The target was a VOC family protein from Euryarchaeota.

Target sequence: MSAIVHFEIFCEQEERASKFYAELFGWKIERIPGTKYWNINTQEGAAGGLTHRFNPIQKIINYFGVPSVSKACSRVEELGGRVLVPRMAVAGAGYYALCKDSEGNIFGLWEEDPEAWHQALL

Starting minibinder sequence: KRKDLIKELASYFSKLFYRAYKEKGLDPNILFDFHIAAAQIIVFVYFADDDDYSDDDIDKEFKSFFDYAKKLGFNDKELKRIKKLFKKLLKV

This is the structural model for those sequences.
Amino acid sequence: MSAIVHFEIFCEQEERASKFYAELFGWKIERIPGTKYWNINTQEGAAGGLTHRFNPIQKIINYFGVPSVSKACSRVEELGGRVLVPRMAVAGAGYYALCKDSEGNIFGLWEEDPEAWHQALL
Amino acid sequence: KRKDLIKELASYFSKLFYRAYKEKGLDPNILFDFHIAAAQIIVFVYFADDDDYSDDDIDKEFKSFFDYAKKLGFNDKELKRIKKLFKKLLKV
Repeated sequence: MSAIVHFEIFCEQEERASKFYAELFGWKIERIPGTKYWNINTQEGAAGGLTHRFNPIQKIINYFGVPSVSKACSRVEELGGRVLVPRMAVAGAGYYALCKDSEGNIFGLWEEDPEAWHQALL
Repeated sequence: KRKDLIKELASYFSKLFYRAYKEKGLDPNILFDFHIAAAQIIVFVYFADDDDYSDDDIDKEFKSFFDYAKKLGFNDKELKRIKKLFKKLLKV
């Protein structure tokens, strides 16, 4: 049911990390112009991102696909986790949230919804 | 207090990104990647030390983000509000 649908690699030197993974796996890694964010196209699996590590304990974040980010966030809190970034709409694509699990790992939730819209705008 | 500021910043990002999608027609996948960059700013407050970040540090650390947001059509007033909210979060 739930699978990894996106991943983030955080790094100290974006170009060094990009070269490492491109040479190791043949990933197509392209910088978004004017940012420190690089898109990762694995060609066969989940797409990812590569960006600067602003948080010294963040290494890699997995995003898990769920039917409802809202319900998953509530369940995260019930299971002893914590919602760090609340449900946010990516218009035309879906919703996401960032959470901390019972072990202190940061992970993401993703709900695909082509009709996504942030309710607070209303 | 921190929770309220995070909600305010997240809501403001959502408004700006929605306009980029609807008014500029940006690819939802590119907007998702840009959303992840914005979320990094929010997560930063949970792990940042509480007193060492000047305005100049924020400008240098996030220059690429603000430059890219500017290219997407966010005006100076909008970017200034994002920076102001982020500074408030770092002080809490």

Nothing here was measured: all structures and outcomes came from computational prediction.

The first design changed the binder by p.Ser14Glu + p.Ser54Thr + p.Glu61Gln. Ser14, in helix 1, had rested against target His118, Glu61 in helix 3 had grazed target Phe54, and loop residue Ser54 had no lasting contact. The predicted effect was positive, and this became the parent, the basis for further substitutions and comparisons. Glu14 reached target Met88 and hydrogen-bonded to His118 and the Ala89 backbone, while Gln61 met target Pro56. Glutamate's longer reach probably helped, although its contribution was not isolated.

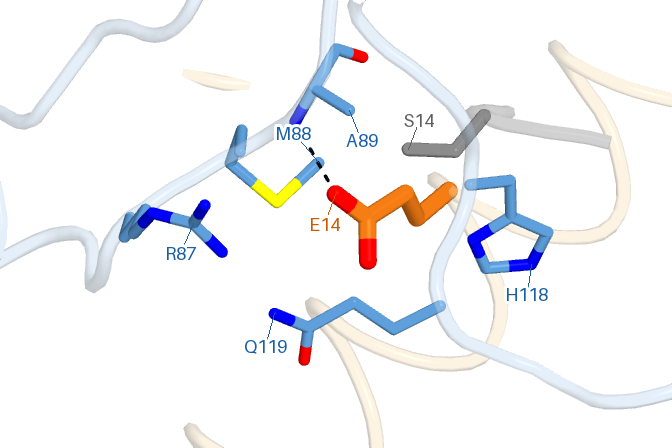
Binder p.Ser14Glu, with the old side chain gray and the new one orange, beside target Met88, Ala89 and His118 in blue. Here and below, any dashes link polar atoms that lie close in one sampled model; some don't hold up in repeat predictions, and the text doesn't count them.

Next came p.Ile6Met + p.Ile36Tyr + p.Phe65Val. Ile6 had touched target Pro86, Phe65 target Phe54, and Ile36, in helix 2, target Glu8, Phe10 and Tyr37. The design ranked far worse than the parent. The binder could no longer be placed reliably, leaving no new contacts to interpret. Crowding by the bulky tyrosine was one possible cause.

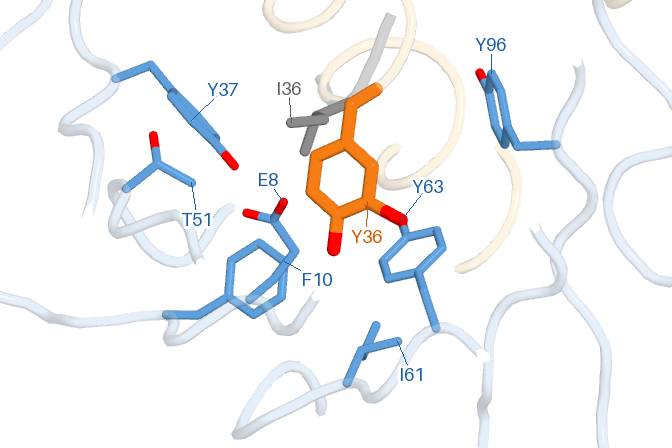
Binder p.Ile36Tyr with target Glu8, Phe10 and Tyr37.

In p.Ile30Tyr + p.His35Val + p.Ala39Met, every substitution fell in helix 2. Ile30 had contacted target Thr35, His35 had hydrogen-bonded to target Tyr96 and the Ala89 backbone, and Ala39 had nestled against target Val85, Tyr96 and Leu98. The modelled interface deteriorated. The binder shifted, with Tyr30 meeting target Ile32 and Met39 reaching target Met88. Val35 kept the packing but none of histidine's hydrogen bonds, which may have helped hold the helix in register.

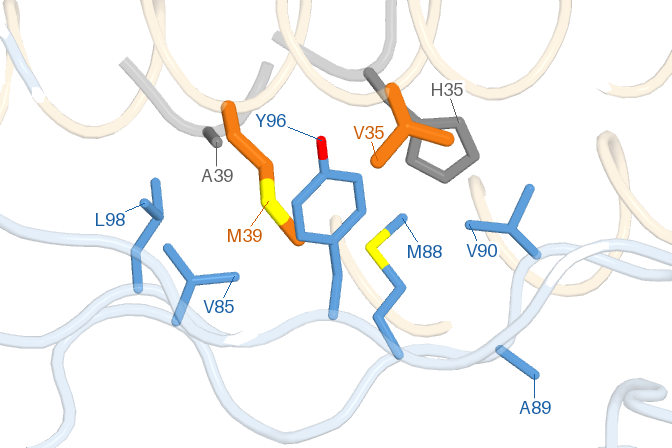
Binder p.His35Val + p.Ala39Met with target Val85, Ala89, Val90 and Tyr96.

The design p.Glu14Ala + p.Lys15His + p.Tyr53Arg replaced the glutamate bonded to target Ala89 and His118, a lysine without a steady partner, and a loop tyrosine lying on target Pro56 and Ile57. Its predicted effect was negative. Ala14 merely touched target His118, and neither His15 nor Arg53 engaged the target. Losing the glutamate's hydrogen bonds, the tyrosine's packing or both could have accounted for this.

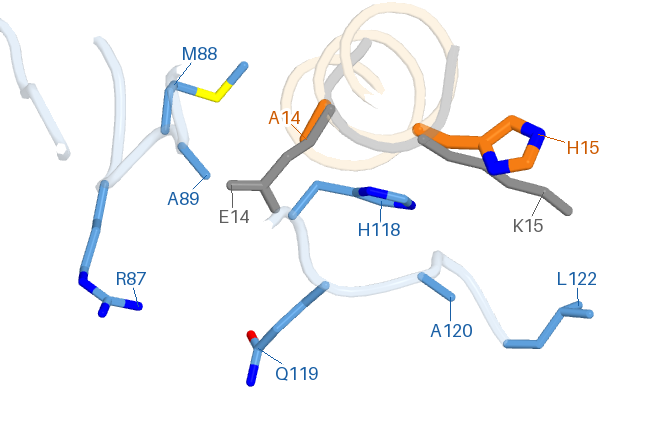
Binder p.Glu14Ala + p.Lys15His near target Met88, Ala89 and His118.

With p.Glu23Ile + p.Ile36Met + p.Ser64Asp, the main contact residue replaced was Ile36, on target Glu8, Phe10 and Tyr37. Ser64 had only brushed target His52 and Phe54, and Glu23 had no regular partner. This combination ranked worse. Met36 kept target Glu8 but traded Phe10 and Tyr37 for Tyr96, while Asp64 met target Lys36. Hydrogen bonds from binder Asp33 and His35 were lost, suggesting that the longer methionine disturbed its neighbours.

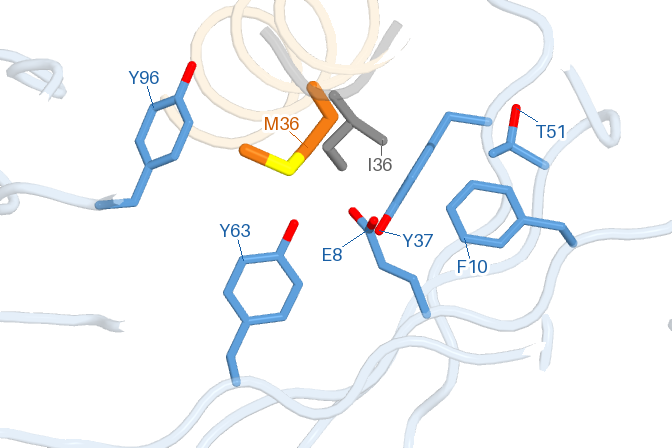
Binder p.Ile36Met among target Glu8, Phe10, Tyr37 and Tyr96.

The single substitution p.Asp33Trp replaced a helix 2 aspartate that had touched target Thr35 and Tyr37 and hydrogen-bonded to Thr51. The modelled interface improved, giving a new parent. Trp33 preserved those contacts and added target Lys36, so its broad ring probably covered this target loop better than a small carboxylate could. Elsewhere, binder Gln40 switched its hydrogen bond from target Asn55 to the His52 backbone.

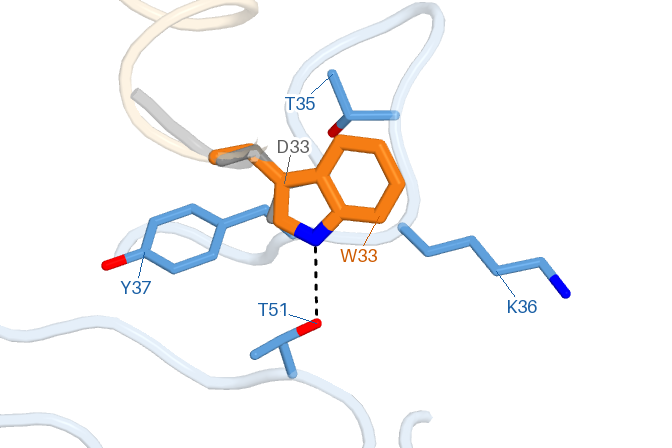
Binder p.Asp33Trp beside target Thr35, Lys36, Tyr37 and Thr51.

That parent received p.Ile36Ser + p.Asp52Gly + p.Leu72Tyr. Of the old residues, only Ile36 had consistently touched the target, at Glu8, Phe10 and Tyr37. The design ranked far better, and all three substitutions were carried forward. Ser36 hydrogen-bonded to target Glu8 while still touching Tyr37, Tyr72 in helix 4 bonded to the backbone of target Gly34, and Gly52 stayed unengaged. A small hydroxyl plausibly suited the charged glutamate better than a hydrocarbon had, but the gain could not be assigned to one substitution.

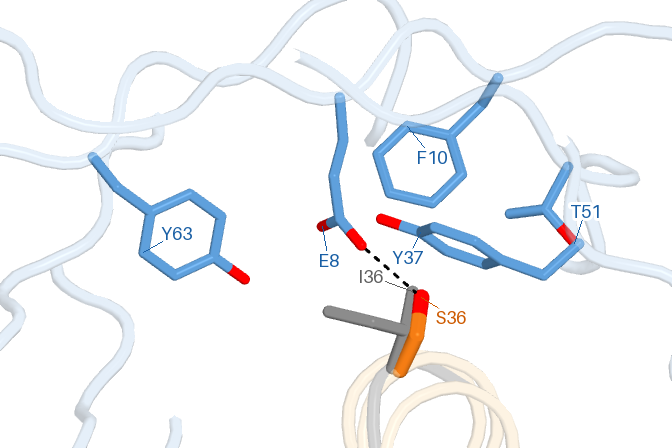
Binder p.Ile36Ser facing target Glu8, Phe10 and Tyr37.

The following design was p.Asn29Lys + p.Phe44Gln + p.Asp51Pro. In helix 2, Asn29 had lain against target Ile32 and Phe44 against target Asn55, while loop residue Asp51 had no stable contact. The predicted effect was strongly negative. Lys29 and Gln44 kept the same partners, so their contacts explained little. The cost may have been indirect, since binder Phe32 left target His6 and Tyr37, and binder Gln61 lost its bond to the target Phe54 backbone.

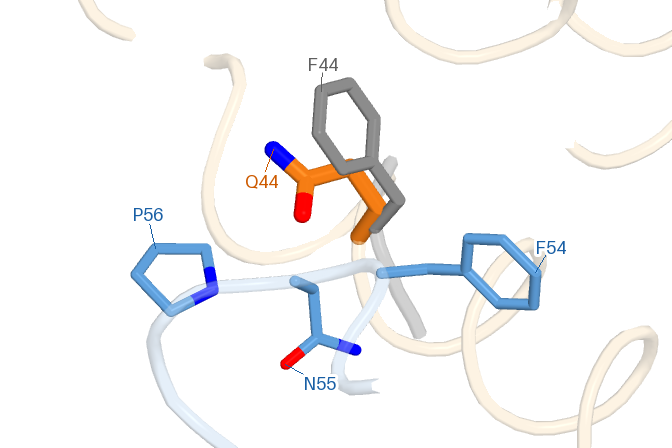
Binder p.Phe44Gln near target Phe54, Asn55 and Pro56.

In p.Asn29Lys + p.Ala39Ser + p.Phe62Val, the asparagine on target Ile32 changed again, along with an alanine now only skimming target Gln58, Val85, Tyr96 and Leu98, and a phenylalanine resting on target Phe54. The modelled interface deteriorated sharply. Lys29 stayed on target Ile32 and Ser39 touched target Val85, but Val62 fell short of the target. Lost aromatic packing and a hydroxyl in largely nonpolar surroundings were both plausible causes.

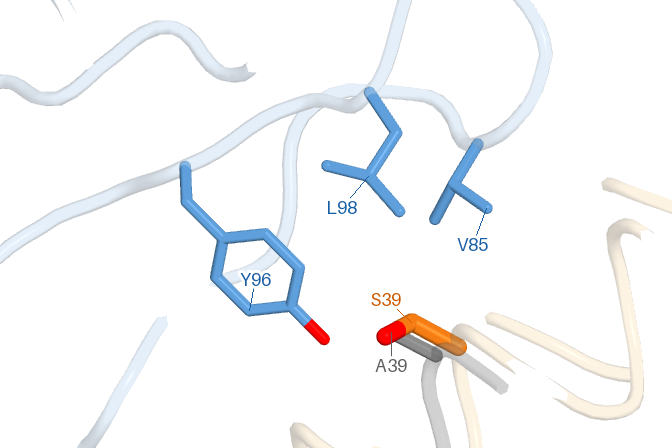
Binder p.Ala39Ser with target Val85, Tyr96 and Leu98.

Another design combined p.Ala10Lys + p.Ala37Gln + p.Phe47Leu. Ala10 had sat against target Pro86 and Met88, Ala37 against target Phe54, and Phe47 against target Ile57. It ranked much worse than the parent. Lys10 added a hydrogen bond to the target Arg87 backbone, Gln37 kept its partner, and Leu47 moved to target Ile106. However, binder Trp33, Ser36 and Gln40 each lost a contact, perhaps because larger residues at the alanine sites unsettled helix 2.

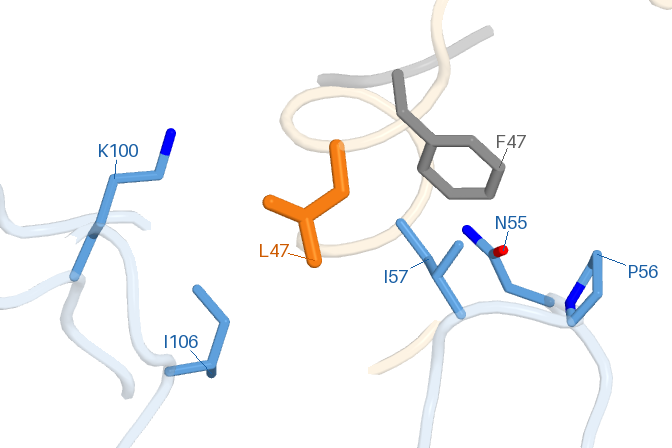
Binder p.Phe47Leu near target Ile57 and Ile106.

The combination p.Ala39Ser + p.Phe44Gln + p.Ser64Glu altered the alanine near target Val85 and Leu98, the phenylalanine on target Asn55, and a serine that had grazed target Lys36 and Phe54. Predicted binding was greatly reduced. Ser39 met target Leu98 and Glu64 met target Phe54, whereas Gln44 scarcely reached the target. Making helix 2 more polar may have impaired its fit, as binder Phe32 and Ser36 both left target Tyr37.

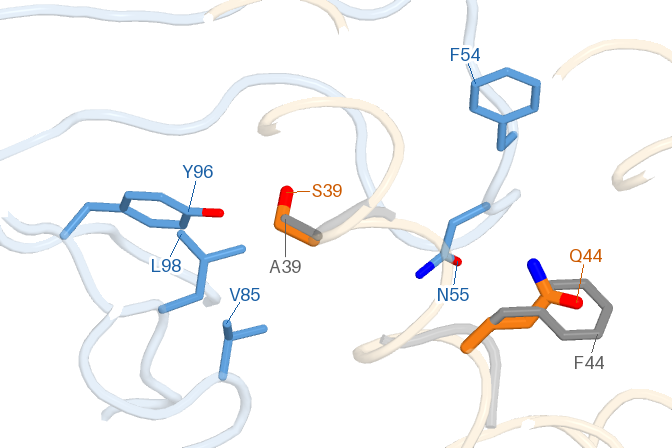
Binder p.Ala39Ser + p.Phe44Gln with target Phe54, Asn55, Val85 and Leu98.

On its own, p.Asp57Gly replaced a helix 3 residue that had no persistent contact with the target. The predicted effect was negative. Gly57 was equally unengaged and no contacts were lost, so the interface offered no explanation. Glycine's flexibility may have destabilized the helix.

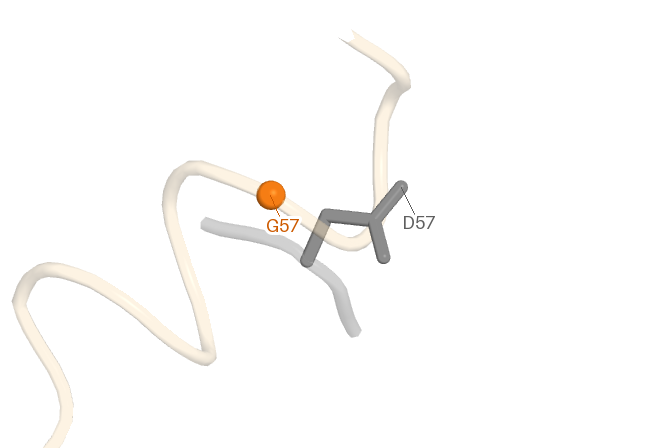
Binder p.Asp57Gly, with no target residue close enough to be drawn.

Then came p.Tyr18Phe + p.Ser36Tyr + p.Ala37Val. Tyr18 had leaned on target Trp117 and Leu121, Ser36 had bonded to target Glu8, and Ala37 had touched target Phe54. The result ranked far worse. Phe18 kept its partners and added target Ala91, and Tyr36 hydrogen-bonded to target His6 and Glu8. Yet Val37 lost target Phe54, and binder Phe32 was displaced from target His6 and Tyr37. A hydroxyl at binder position 36 was apparently not enough; small size probably mattered too.

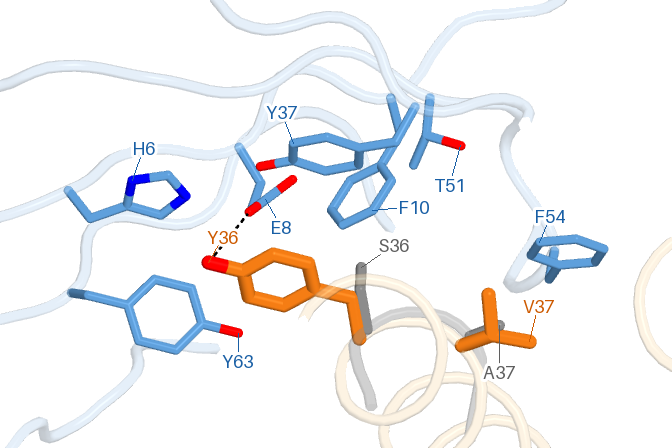
Binder p.Ser36Tyr + p.Ala37Val among target His6, Glu8, Tyr37 and Phe54.

Before p.Lys7Ser + p.His35Tyr + p.Tyr68Phe, Lys7 had lacked a steady partner, His35 had touched target Val90 and bonded to Tyr96, and Tyr68 had covered target Gly34, Thr35 and Lys36. The modelled interface deteriorated markedly. Ser7 brushed target Pro86. Tyr35 gained target Met88 and a bond to the Ala89 backbone but lacked the side-chain bond to Tyr96, while Phe68 retained only target Thr35. Those losses may have outweighed the added contacts.

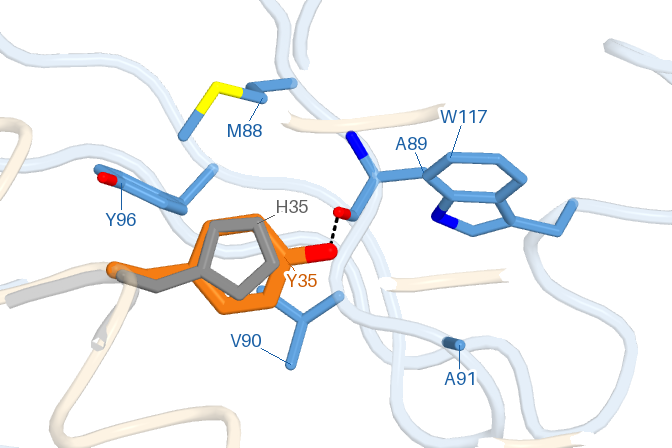
Binder p.His35Tyr beside target Met88, Ala89, Val90 and Tyr96.

The substitution p.Phe44Gln was also tried alone, removing the ring that had rested on target Asn55. Predicted binding was reduced. Gln44 still touched the same residue, so the contacts did not reveal why, though a flat ring may have packed better than a flexible amide. The drop was smaller than in the two combinations containing this substitution, suggesting that their other changes had also cost something.

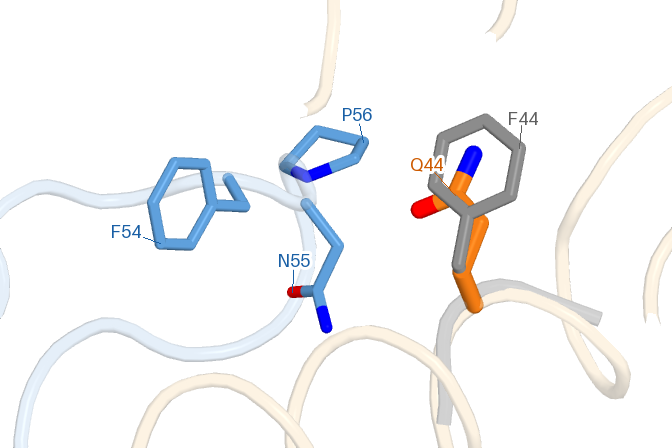
Binder p.Phe44Gln alongside target Phe54, Asn55 and Pro56.

Three aromatic residues changed in p.Phe47Tyr + p.Phe62Asn + p.Tyr72Ser. Phe47 had contacted target Ile57, Phe62 had lain on target Phe54, and Tyr72 had bonded to the target Gly34 backbone. A large negative effect was predicted. Tyr47 kept its partner and added target Pro56, but Asn62 and Ser72 both lost hold of the target, probably because they were too short to span the gap.

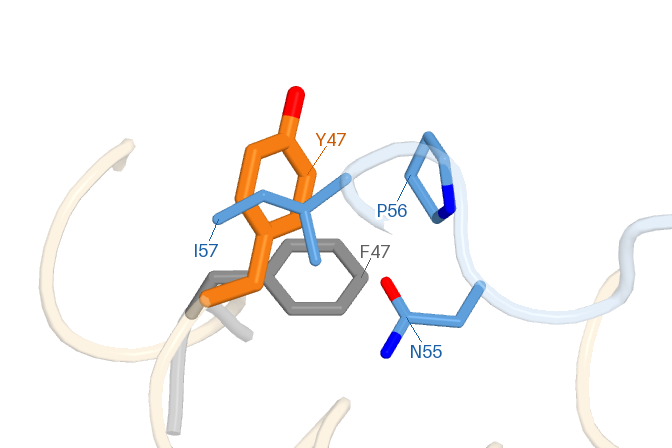
Binder p.Phe47Tyr near target Asn55, Pro56 and Ile57.

In p.Tyr21Lys + p.Phe32Ile + p.Tyr72Ala, the outgoing Tyr21 had touched target Ala91, Phe32 had met target His6 and Tyr37, and Tyr72 had bonded to target Gly34. This design ranked far worse. Lys21 hardly reached its partner, Ile32 kept only target Tyr37, and Ala72 made no lasting contact. Binder His35 and Tyr46 also lost hydrogen bonds, suggesting that the rings had collectively steadied the wider interface.

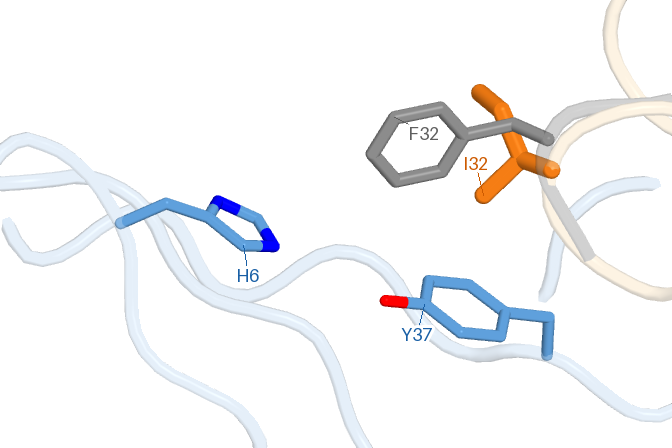
Binder p.Phe32Ile with target His6 and Tyr37.

The best design overall therefore carried p.Ser14Glu + p.Asp33Trp + p.Ile36Ser + p.Asp52Gly + p.Ser54Thr + p.Glu61Gln + p.Leu72Tyr. It ranked far better than the starting binder, and its interface was predicted with confidence.

Final sequence: KRKDLIKELASYFEKLFYRAYKEKGLDPNILFWFHSAAAQIIVFVYFADDDGYTDDDIDKQFKSFFDYAKKYGFNDKELKRIKKLFKKLLKV

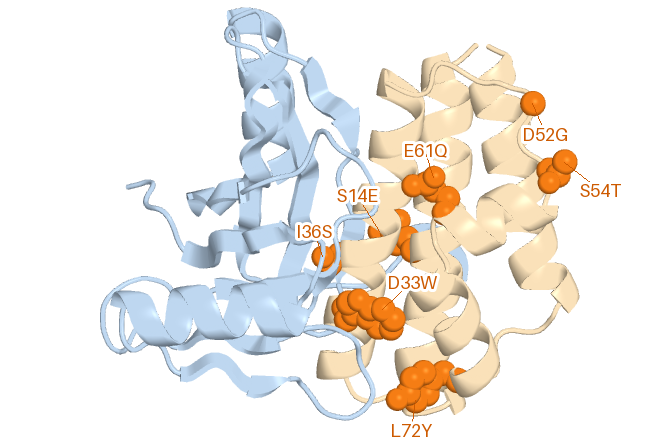
The final complex, with the target pale blue, the binder pale orange and side chains that differ from the start as orange spheres.

The predictions favored an interface built around binder helix 2. They preferred tryptophan at position 33 against the target's Thr35 to Tyr37 loop, and phenylalanine over glutamine at 44 against target Asn55, both supported by single substitutions. Evidence from combinations pointed to a small polar residue at 36 facing target Glu8, histidine at 35 bonded to target Tyr96, phenylalanine at 32 and 47, and alanine at 37 and 39. Binder Gln40 and Tyr46 supplied hydrogen bonds to the target backbone but were never varied.

Around that helix, the favored binder had glutamate at 14 reaching target Ala89 and His118, tyrosines at 18 and 21 on target Trp117 and Ala91, phenylalanine at 62 on target Phe54, and tyrosines at 68 and 72 along the target's Gly34 loop. The predictions argued against bulk at binder position 36, serine at 39, shrinking the contacting aromatic residues, and glycine at helical position 57. Extra contacts tended not to pay when established ones were lost along the way.